Edits to a minibinder against a universal stress protein

The starting design was a 63-residue minibinder, modelled with its third strand paired along a strand of the target, a universal stress protein, and its two helices resting on the neighbouring surface. All structures and effects on binding described here are a prediction model's presumably reasonable guesses, and none was measured.

Target sequence: MYRHILIATDGSFLASRGVAHGVQLAKALNAKVTLLTVSERFHAFSLEAEQLEETASSFKEHVAKEASKTLEEAAKVAADAGVEASPIHREDDEPYQAIVRTAEGRGCDLIVMASHGRGGVSAMFLGSETLKVLSHSKLPVLVVR

Starting binder sequence: QLEIEIYRTEDGLVVLVVSLEDEDGGPVEIEFAFRSDEAADEFLRQFSREDLEELAKLIAEQQ

A model of the two together, with the target as the first chain:
């Protein structure tokens, strides 16, 4: 039944564990994957118009380069496991919005998210982004620590 | 060796914890979070105990 898994990643070591676990889940289910990375938007409050345009362009190039690197690394994990994956980059200051919208727009039926774990009560702590996703989506979330 | 626990958070969410203890390695713990009891029930109609055990074993092999 679960056929299309969304894996959110920010390129960190913790997120790389999320990619690894999510790909193994997809492999076990014979499901395809959407790999999503979300970047913050450019904000400038005190720059001149010409300087603002140049600075925004440079920021977007940097963001695109970082996103490509993150997605290429995650896609390699999926390819090595024989899992079909489609990379997507979104810009949003609130990652849960991008996650929910992308999952809905692509017909994903399960979400994988990494969350900083704690000893002792880690199963009771879901992290703020995971809580926001669950507040705005009916999809199950695999929480990777 | 396989244990499945379900509990509710203070926020009213449902968490399914699948634990597999490996004699030679550390334990494997997989967490699924759900918006509601209904979402968790729907998930469990799709995943049998055997399915969850196979998933836990695959993840253990990655560690």
């Amino acid at each position: 039944m679960y056929r299309h898994i969304l894996i959110a990643t920010d390129g960190s070591f913790l997120a790389s564990r999320g990619v690894a676990h999510g790909v193994q889940l997809a492999k076990a289910l014979n499901a395809k994957v959407t790999l999503l990375t979300v970047s913050e938007r450019f904000h400038a409050f005190s720059l001149e118009a010409e300087q603002l345009e140049e600075t925004a362009s440079s920021f977007k190039e940097h963001v695109a380069k970082e996103a490509s690197k993150t997605l290429e690394e995650a896609a390699k994990v999926a390819a090595d496991a024989g899992v079909e994956a489609s990379p997507i980059h979104r810009e949003d200051d609130e990652p849960y919005q991008a996650i929910v919208r992308t999952a809905e727009g692509r017909g994903c039926d399960l979400i994988v998210m990494a969350s900083h774990g704690r000893g002792g009560v880690s199963a009771m702590f879901l992290g703020s982004e995971t809580l926001k996703v669950l507040s705005h989506s009916k999809l199950p979330v695999l929480v990777v620590r | 060796q396989l244990e499945i626990e379900i509990y509710r958070t203070e926020d009213g969410l449902v968490v399914l914890v699948v634990s597999l203890e490996d004699e030679d390695g550390g334990p494997v713990e997989i967490e699924f979070a759900f918006r509601s009891d209904e979402a968790a029930d729907e998930f469990l109609r799709q995943f049998s105990r055997e399915d969850l055990e196979e998933l836990a074993k695959l993840i253990a092999e990655q560690q």

The backbones of binder Glu31 and Ala33 were hydrogen bonded to those of target Val143 and Val141. Binder Leu13 and Val15 lay against target Leu126, while Phe32 and Phe34 covered target Leu142 and Pro140. The binder's first helix reached target Tyr2, and its second ran along the target helix bearing His21, Gln24 and Leu25. Each new design was made from, and compared with, the best so far, here called the template.

The first design changed Arg35 to Tyr and Ile59 to Trp, and ranked far lower than the start. In the loop after the third strand, Arg35 had donated a hydrogen bond to the backbone of target Ser135, whereas tyrosine kept only the contact with target Lys138. Trp59, in the second helix, stayed on target His21 and also reached Leu142. The lost bond or the added bulk could have been responsible.

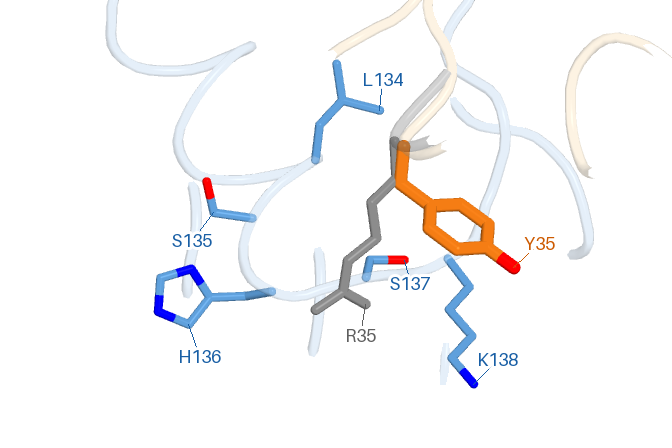
Binder Arg35 (gray) to Tyr (orange), with target residues Leu134 to Lys138 in blue. Each close-up shows one of several predicted models, with close polar atoms joined by dashes; some don't hold up in repeat predictions, and the text doesn't count them.

With Arg35 to Gln and Phe47 to Ala, the design scored level with the template. Glutamine hydrogen bonded to the backbone of target Leu134 and Ser137, suggesting that a neutral donor could stand in for arginine. Ala47, between the helices, gave up the ring's contacts with target Tyr2 and Leu29 at no evident net cost. Neither edit was kept.

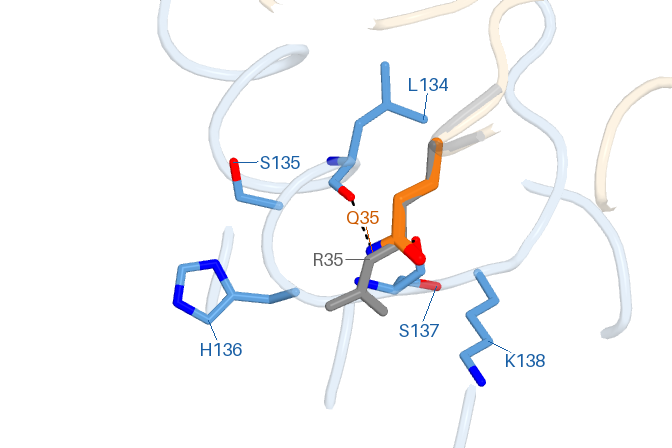
Binder Arg35 to Gln, beside target Leu134, Ser135, Ser137 and Lys138.

Asp11 to Gln, Gln46 to Asn, Leu55 to Phe and Leu58 to Asn together gave a design that was predicted to bind better, and it became the template. In the second helix, Leu55 had rested on target Leu25, and the larger phenylalanine spread across Gln24, Leu25 and Leu142, plausibly filling a largely hydrophobic space. Binder Gln11 settled against target Leu131, Asn46 shifted from target Tyr2 to Met1, and Asn58 only grazed target Gln24. The binder's unedited Thr9 also gained contact with target Met124. No single edit could be credited.

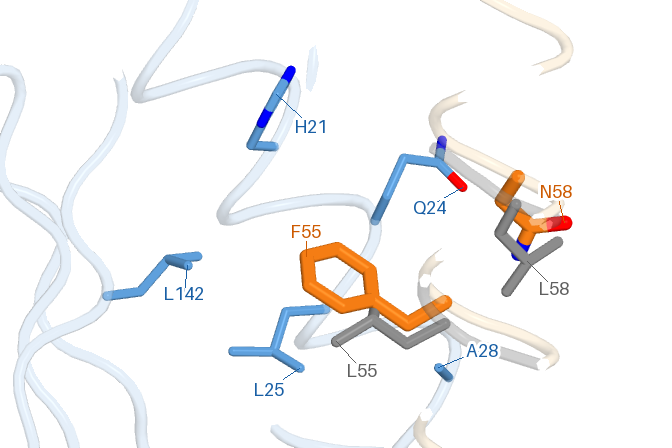
Binder Leu55 to Phe and Leu58 to Asn, near target Gln24, Leu25, Ala28 and Leu142.

Changing Gln11 to Tyr and Phe55 to Leu made binding less likely, by the model. Tyr11 still lay against target Leu131, but Leu55 no longer reached target Leu142, and binder Thr9 lost target Met124. This supported a role for the ring at position 55, although the tyrosine may have shared in the decline.

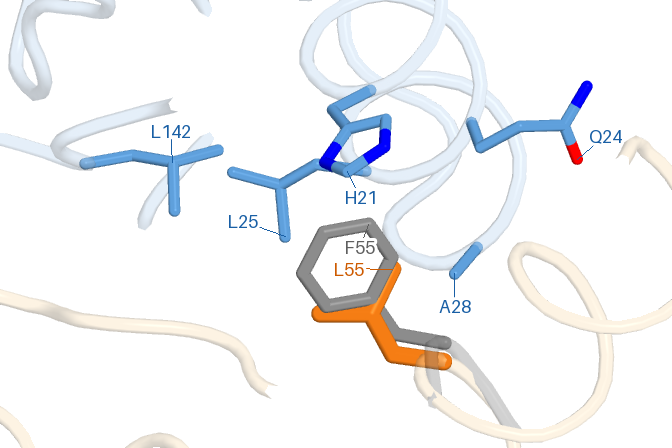
Binder Phe55 to Leu, among target Gln24, Leu25 and Leu142.

Arg35 to His with Asp51 to Glu left the ranking about the same, and the template stood. Histidine exchanged the bond to target Ser135 for one to the backbone of Leu134 and left Lys138, while binder Ala33 gained contact with target Leu134. In the second helix, Glu51 touched target Leu29 as aspartate had. Again, a side chain able to bond to this stretch of backbone seemed adequate at position 35.

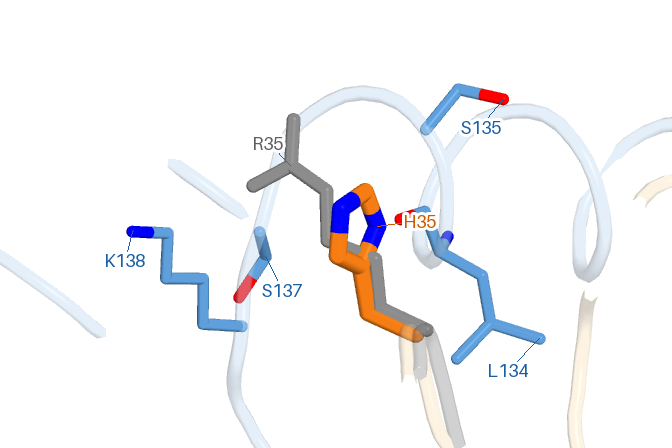
Binder Arg35 to His, with target Leu134, Ser135, Ser137 and Lys138.

A design carrying Glu10 to Pro and Glu54 to Arg scored above the template and replaced it. Neither glutamate had made a lasting contact with the target, nor did Pro10. Arg54, however, reached from the second helix to target Ala28, lying against it and hydrogen bonding to its backbone. That contact offered the more visible explanation, though proline may have helped by stiffening its loop.

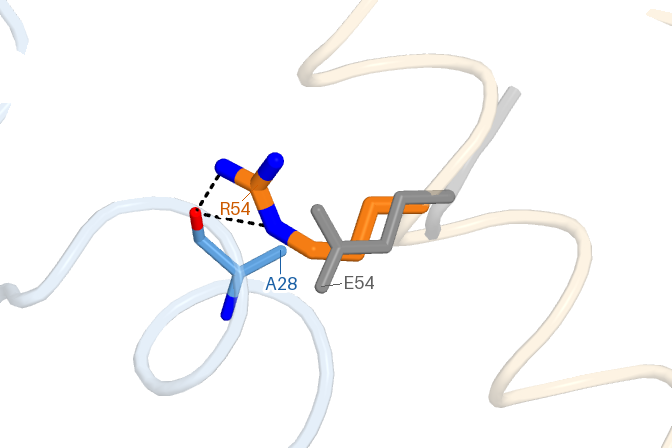
Binder Glu54 to Arg, next to target Ala28.

The edits Arg35 to Leu and Asp51 to Ser produced a design that ranked far lower. The model could not place it reliably, so only the template's contacts offered clues. A leucine side chain cannot donate the hydrogen bond that arginine gave to target Ser135, and serine would offer less surface to target Leu29.

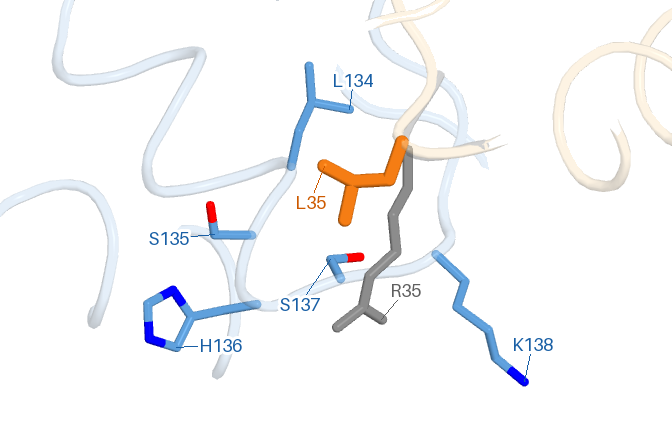
Binder Arg35 to Leu, alongside target residues Leu134 to Lys138.

Next came Leu13 to Ala, Ala33 to Thr, Arg35 to Gln and Asn58 to Arg, which were predicted to make binding much worse and left the binder's position uncertain. Alanine would shorten the second strand's reach to target Leu134, and threonine might crowd the paired strand near target Leu126. In the template, Asn58 had by then formed a hydrogen bond to target Gln24, which arginine might not preserve. Since Gln35 had been tolerated earlier, the other edits were the likelier causes.

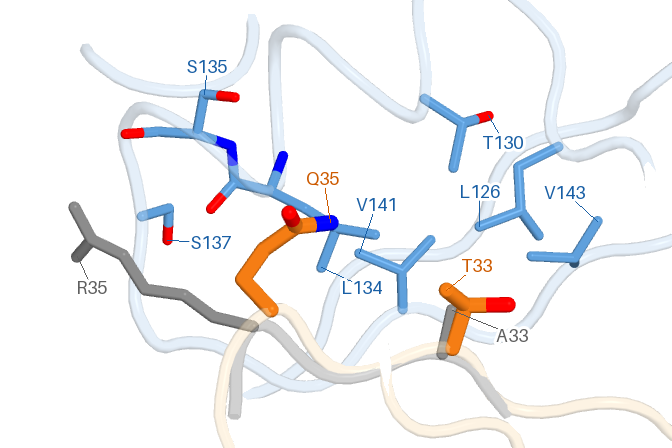
Binder Ala33 to Thr and Arg35 to Gln, with target Leu126, Leu134, Ser135 and Val141.

Combining Arg35 to Tyr, Glu42 to Met, Asn58 to Pro and Ile59 to Met put the design far below the template, with no dependable structure for the complex. Proline would remove the side-chain bond to target Gln24 and probably distort the second helix just where Ile59 met target His21 and Gln24. Tyr35 had previously lacked arginine's bond to the target backbone. Glu42 had only brushed target Tyr2, so its contacts explained little.

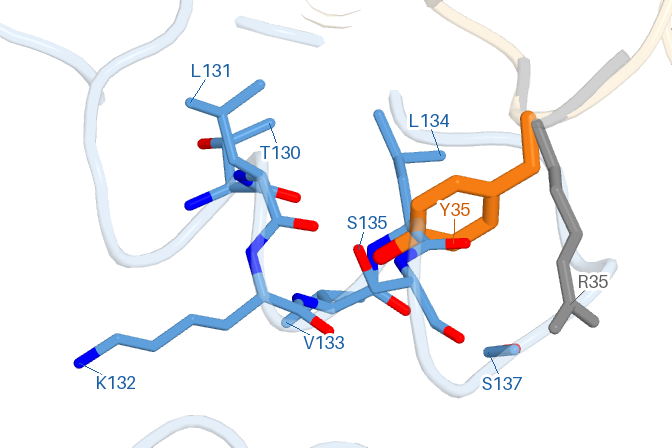
Binder Arg35 to Tyr, near target Leu131, Leu134, Ser135 and Ser137.

After Phe43 to Trp and Ile59 to Gln, the binder was much less likely to bind, by the model, and could not be positioned with confidence. Phe43, in the first helix, had fitted against target Tyr2 and Pro140, where tryptophan may have been too large. Glutamine put a polar amide in place of the branched hydrocarbon that had met target His21 and Gln24.

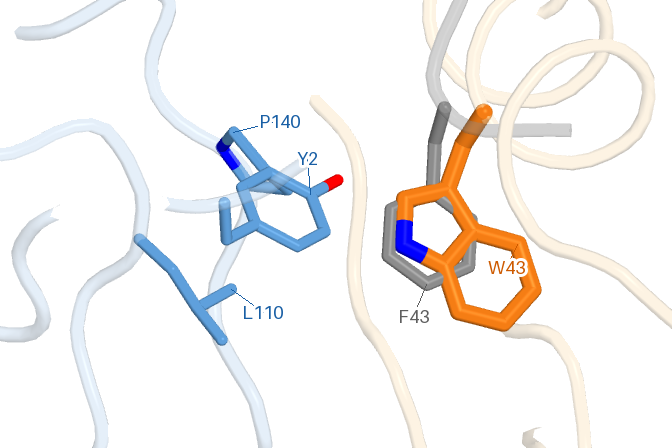
Binder Phe43 to Trp, with target Tyr2, Leu110 and Pro140.

Thr9 to Tyr together with Phe43 to Ile ranked far lower, and the binding arrangement was unresolved. Isoleucine lacks the flat ring that had covered target Tyr2 and Pro140, while tyrosine added bulk where the first strand touched target Met124. Taken with the tryptophan design, this hinted that shape mattered at position 43 as well as hydrophobicity, though neither replacement was tested alone.

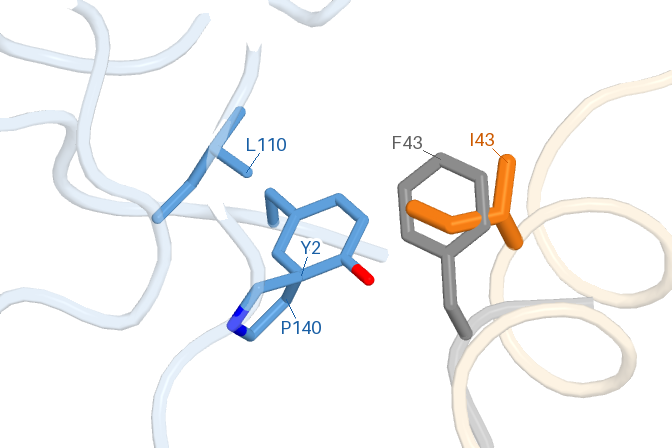
Binder Phe43 to Ile, beside target Tyr2, Leu110 and Pro140.

The design with Phe32 to Tyr and Phe55 to Tyr scored far below the template. Both phenylalanines had touched target Leu142, and Phe55 also covered target Gln24 and Leu25. Each edit added only a hydroxyl, which is costly to bury without a hydrogen-bonding partner. That was a plausible cause, but there was no reliable placement against which to check it.

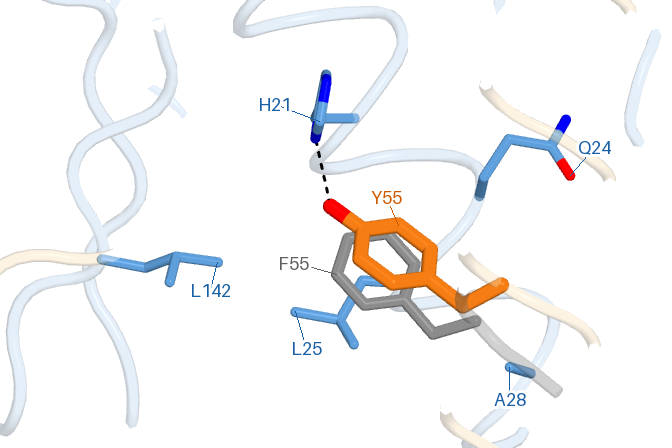
Binder Phe55 to Tyr, among target Gln24, Leu25 and Leu142.

In the third strand, Glu29 to Ala and Glu31 to Lys gave far worse predicted binding and an uncertain complex. Glu29 had only skimmed target Gly119 and Gly120, but Glu31 had formed a salt bridge with target Arg145. Lysine would set one positive charge beside another, perhaps unsettling the strand pairing.

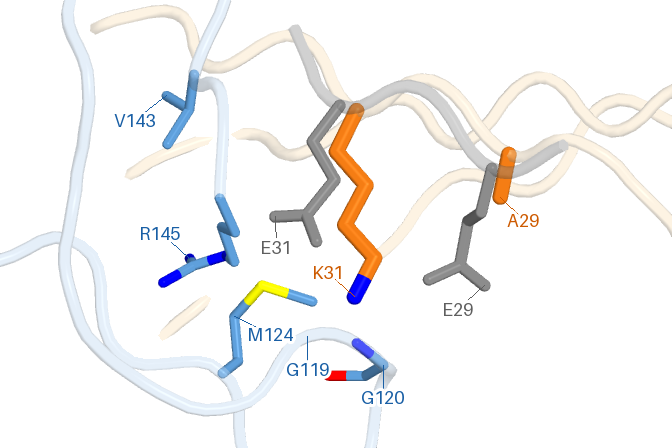
Binder Glu31 to Lys and Glu29 to Ala, near target Gly119, Gly120, Val143 and Arg145.

Pairing Arg35 to Leu with Ile59 to Met lowered the ranking sharply, and the model found no convincing fit. Leucine again removed the donor for target Ser135, while flexible methionine may have sat less snugly than isoleucine against target His21 and Gln24. Both edits had appeared in earlier low-ranking designs, but neither in isolation.

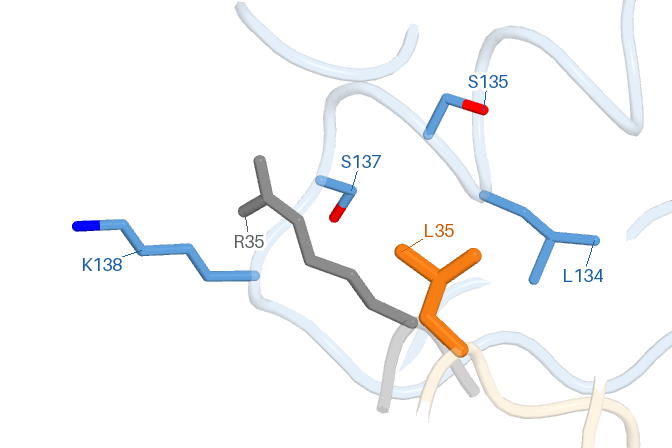
Binder Arg35 to Leu, with target Leu134, Ser135, Ser137 and Lys138.

Leu13 to Lys and Ala39 to Lys made the design far less likely to bind, by the model, and its contacts could not be read reliably. The first edit put a charge where leucine had met hydrophobic target Leu134. The second, in the first helix, put one near target Lys138, which alanine had scarcely touched. Charge burial and repulsion were both possible explanations.

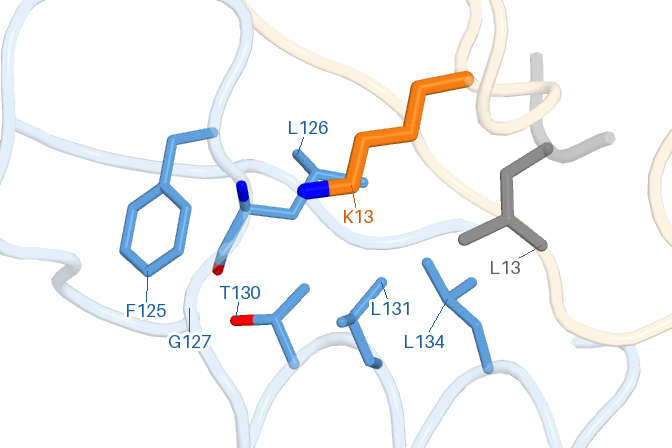
Binder Leu13 to Lys, near target Leu126, Leu131 and Leu134.

A design with Glu31 to Asp and Phe34 to Asp scored far below the template, without a trustworthy position on the target. Asp31 kept the negative charge but had less reach towards target Arg145. Asp34 replaced the ring covering target Pro140 with a small charged group. Aspartate also tends to disfavour strands, so the pairing itself may have suffered.

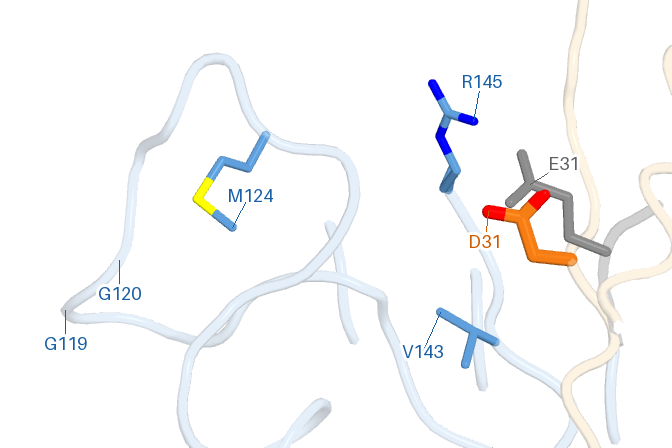
Binder Glu31 to Asp, beside target Gly120, Val143 and Arg145.

Tyr7 to Trp with Glu31 to Pro was predicted to bind much worse, and no clear arrangement emerged. Proline lacks the backbone amide hydrogen and fits poorly into a paired strand, so it probably disrupted the bonding to target Val143. In the first strand, Tyr7 had rested on target Val121, where a larger ring may also have interfered.

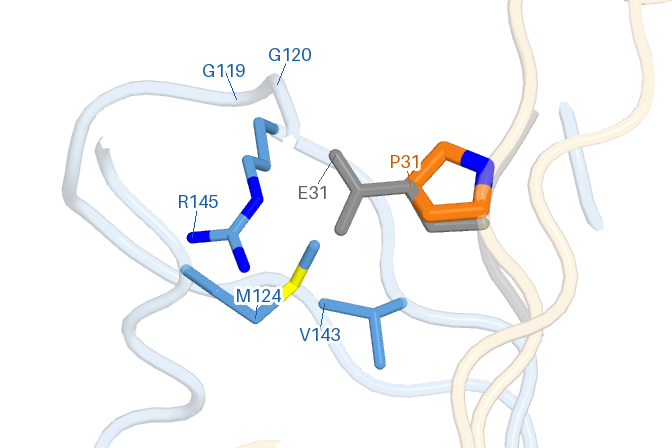
Binder Glu31 to Pro, with target Gly120, Val143 and Arg145.

With Glu31 to Met and Phe47 to Met, the design ranked higher and became the template. Met31 gave up the salt bridge but kept the backbone bond to target Val143, and its long, uncharged side chain lay against both Val143 and Arg145. Met47 retained target Tyr2 and Leu29 while losing Leu25, and binder Asn46 gained contact with target Tyr2. A better fit at either site could have accounted for the gain.

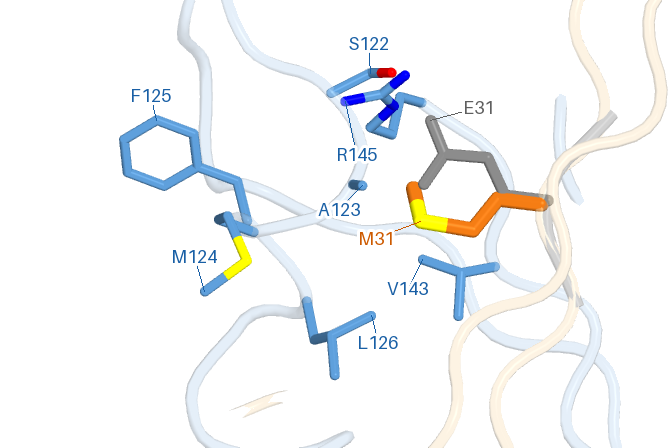
Binder Glu31 to Met, among target Met124, Leu126, Val143 and Arg145.

Met31 to Glu, accompanied by Ala40 to Leu, scored about level with the template and was not retained. Glutamate restored the salt bridge to target Arg145, touched Gly119 and hydrogen bonded to the backbone of Gly120, while binder Phe32 gained target Leu25. Position 40, in the first helix, made no steady contact with either side chain. Glutamate and methionine thus appeared comparably suited to position 31, which cautioned against crediting Met31 alone for the preceding gain.

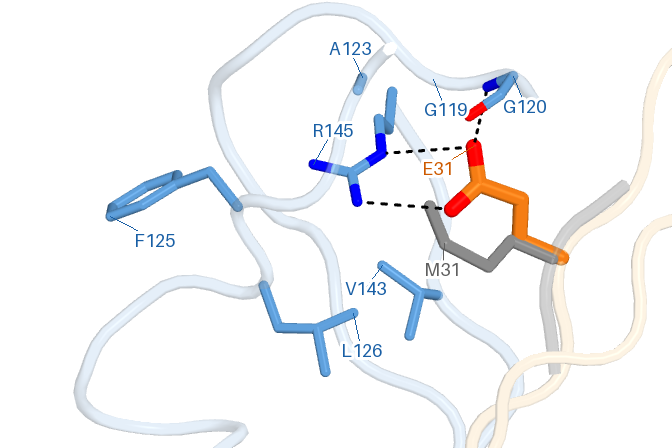
Binder Met31 to Glu, near target Gly119, Gly120, Val143 and Arg145.

The best design overall was the one that introduced Met31 and Met47, and it also carried Pro10, Gln11, Asn46, Arg54, Phe55 and Asn58. It ranked far higher than the start, and its interface was predicted with confidence.

Final binder sequence: QLEIEIYRTPQGLVVLVVSLEDEDGGPVEIMFAFRSDEAADEFLRNMSREDLERFAKNIAEQQ

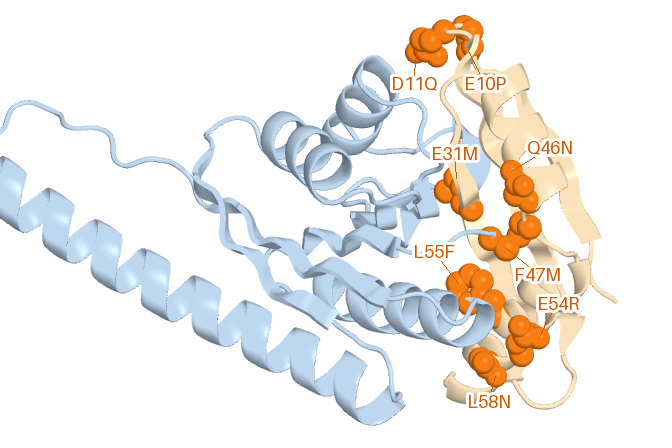
The final complex, with the target in pale blue, the binder in pale orange and side chains that differ from the start as orange spheres.

Because edits always came in groups, the preferences of individual positions remained inferences. The predictions favoured a binder strand paired with target Val141 and Val143, with a small alanine at position 33 and a long methionine or glutamate at 31. Around it they favoured hydrophobic cover: Leu13 on target Leu134, Val15 on target Leu126, Phe32 and Phe55 on target Leu142, and Phe34 and Phe43 on target Pro140. At the margins they favoured a polar donor at position 35 for the target backbone around Ser135, Arg54 reaching target Ala28, and Ile59 against target His21, while position 47 was more permissive. The designs they disfavoured put proline in the paired strand or second helix, lysine near target Arg145 or Lys138, leucine or tyrosine at position 35, or charges, hydroxyls and ill-fitting shapes into the hydrophobic contacts.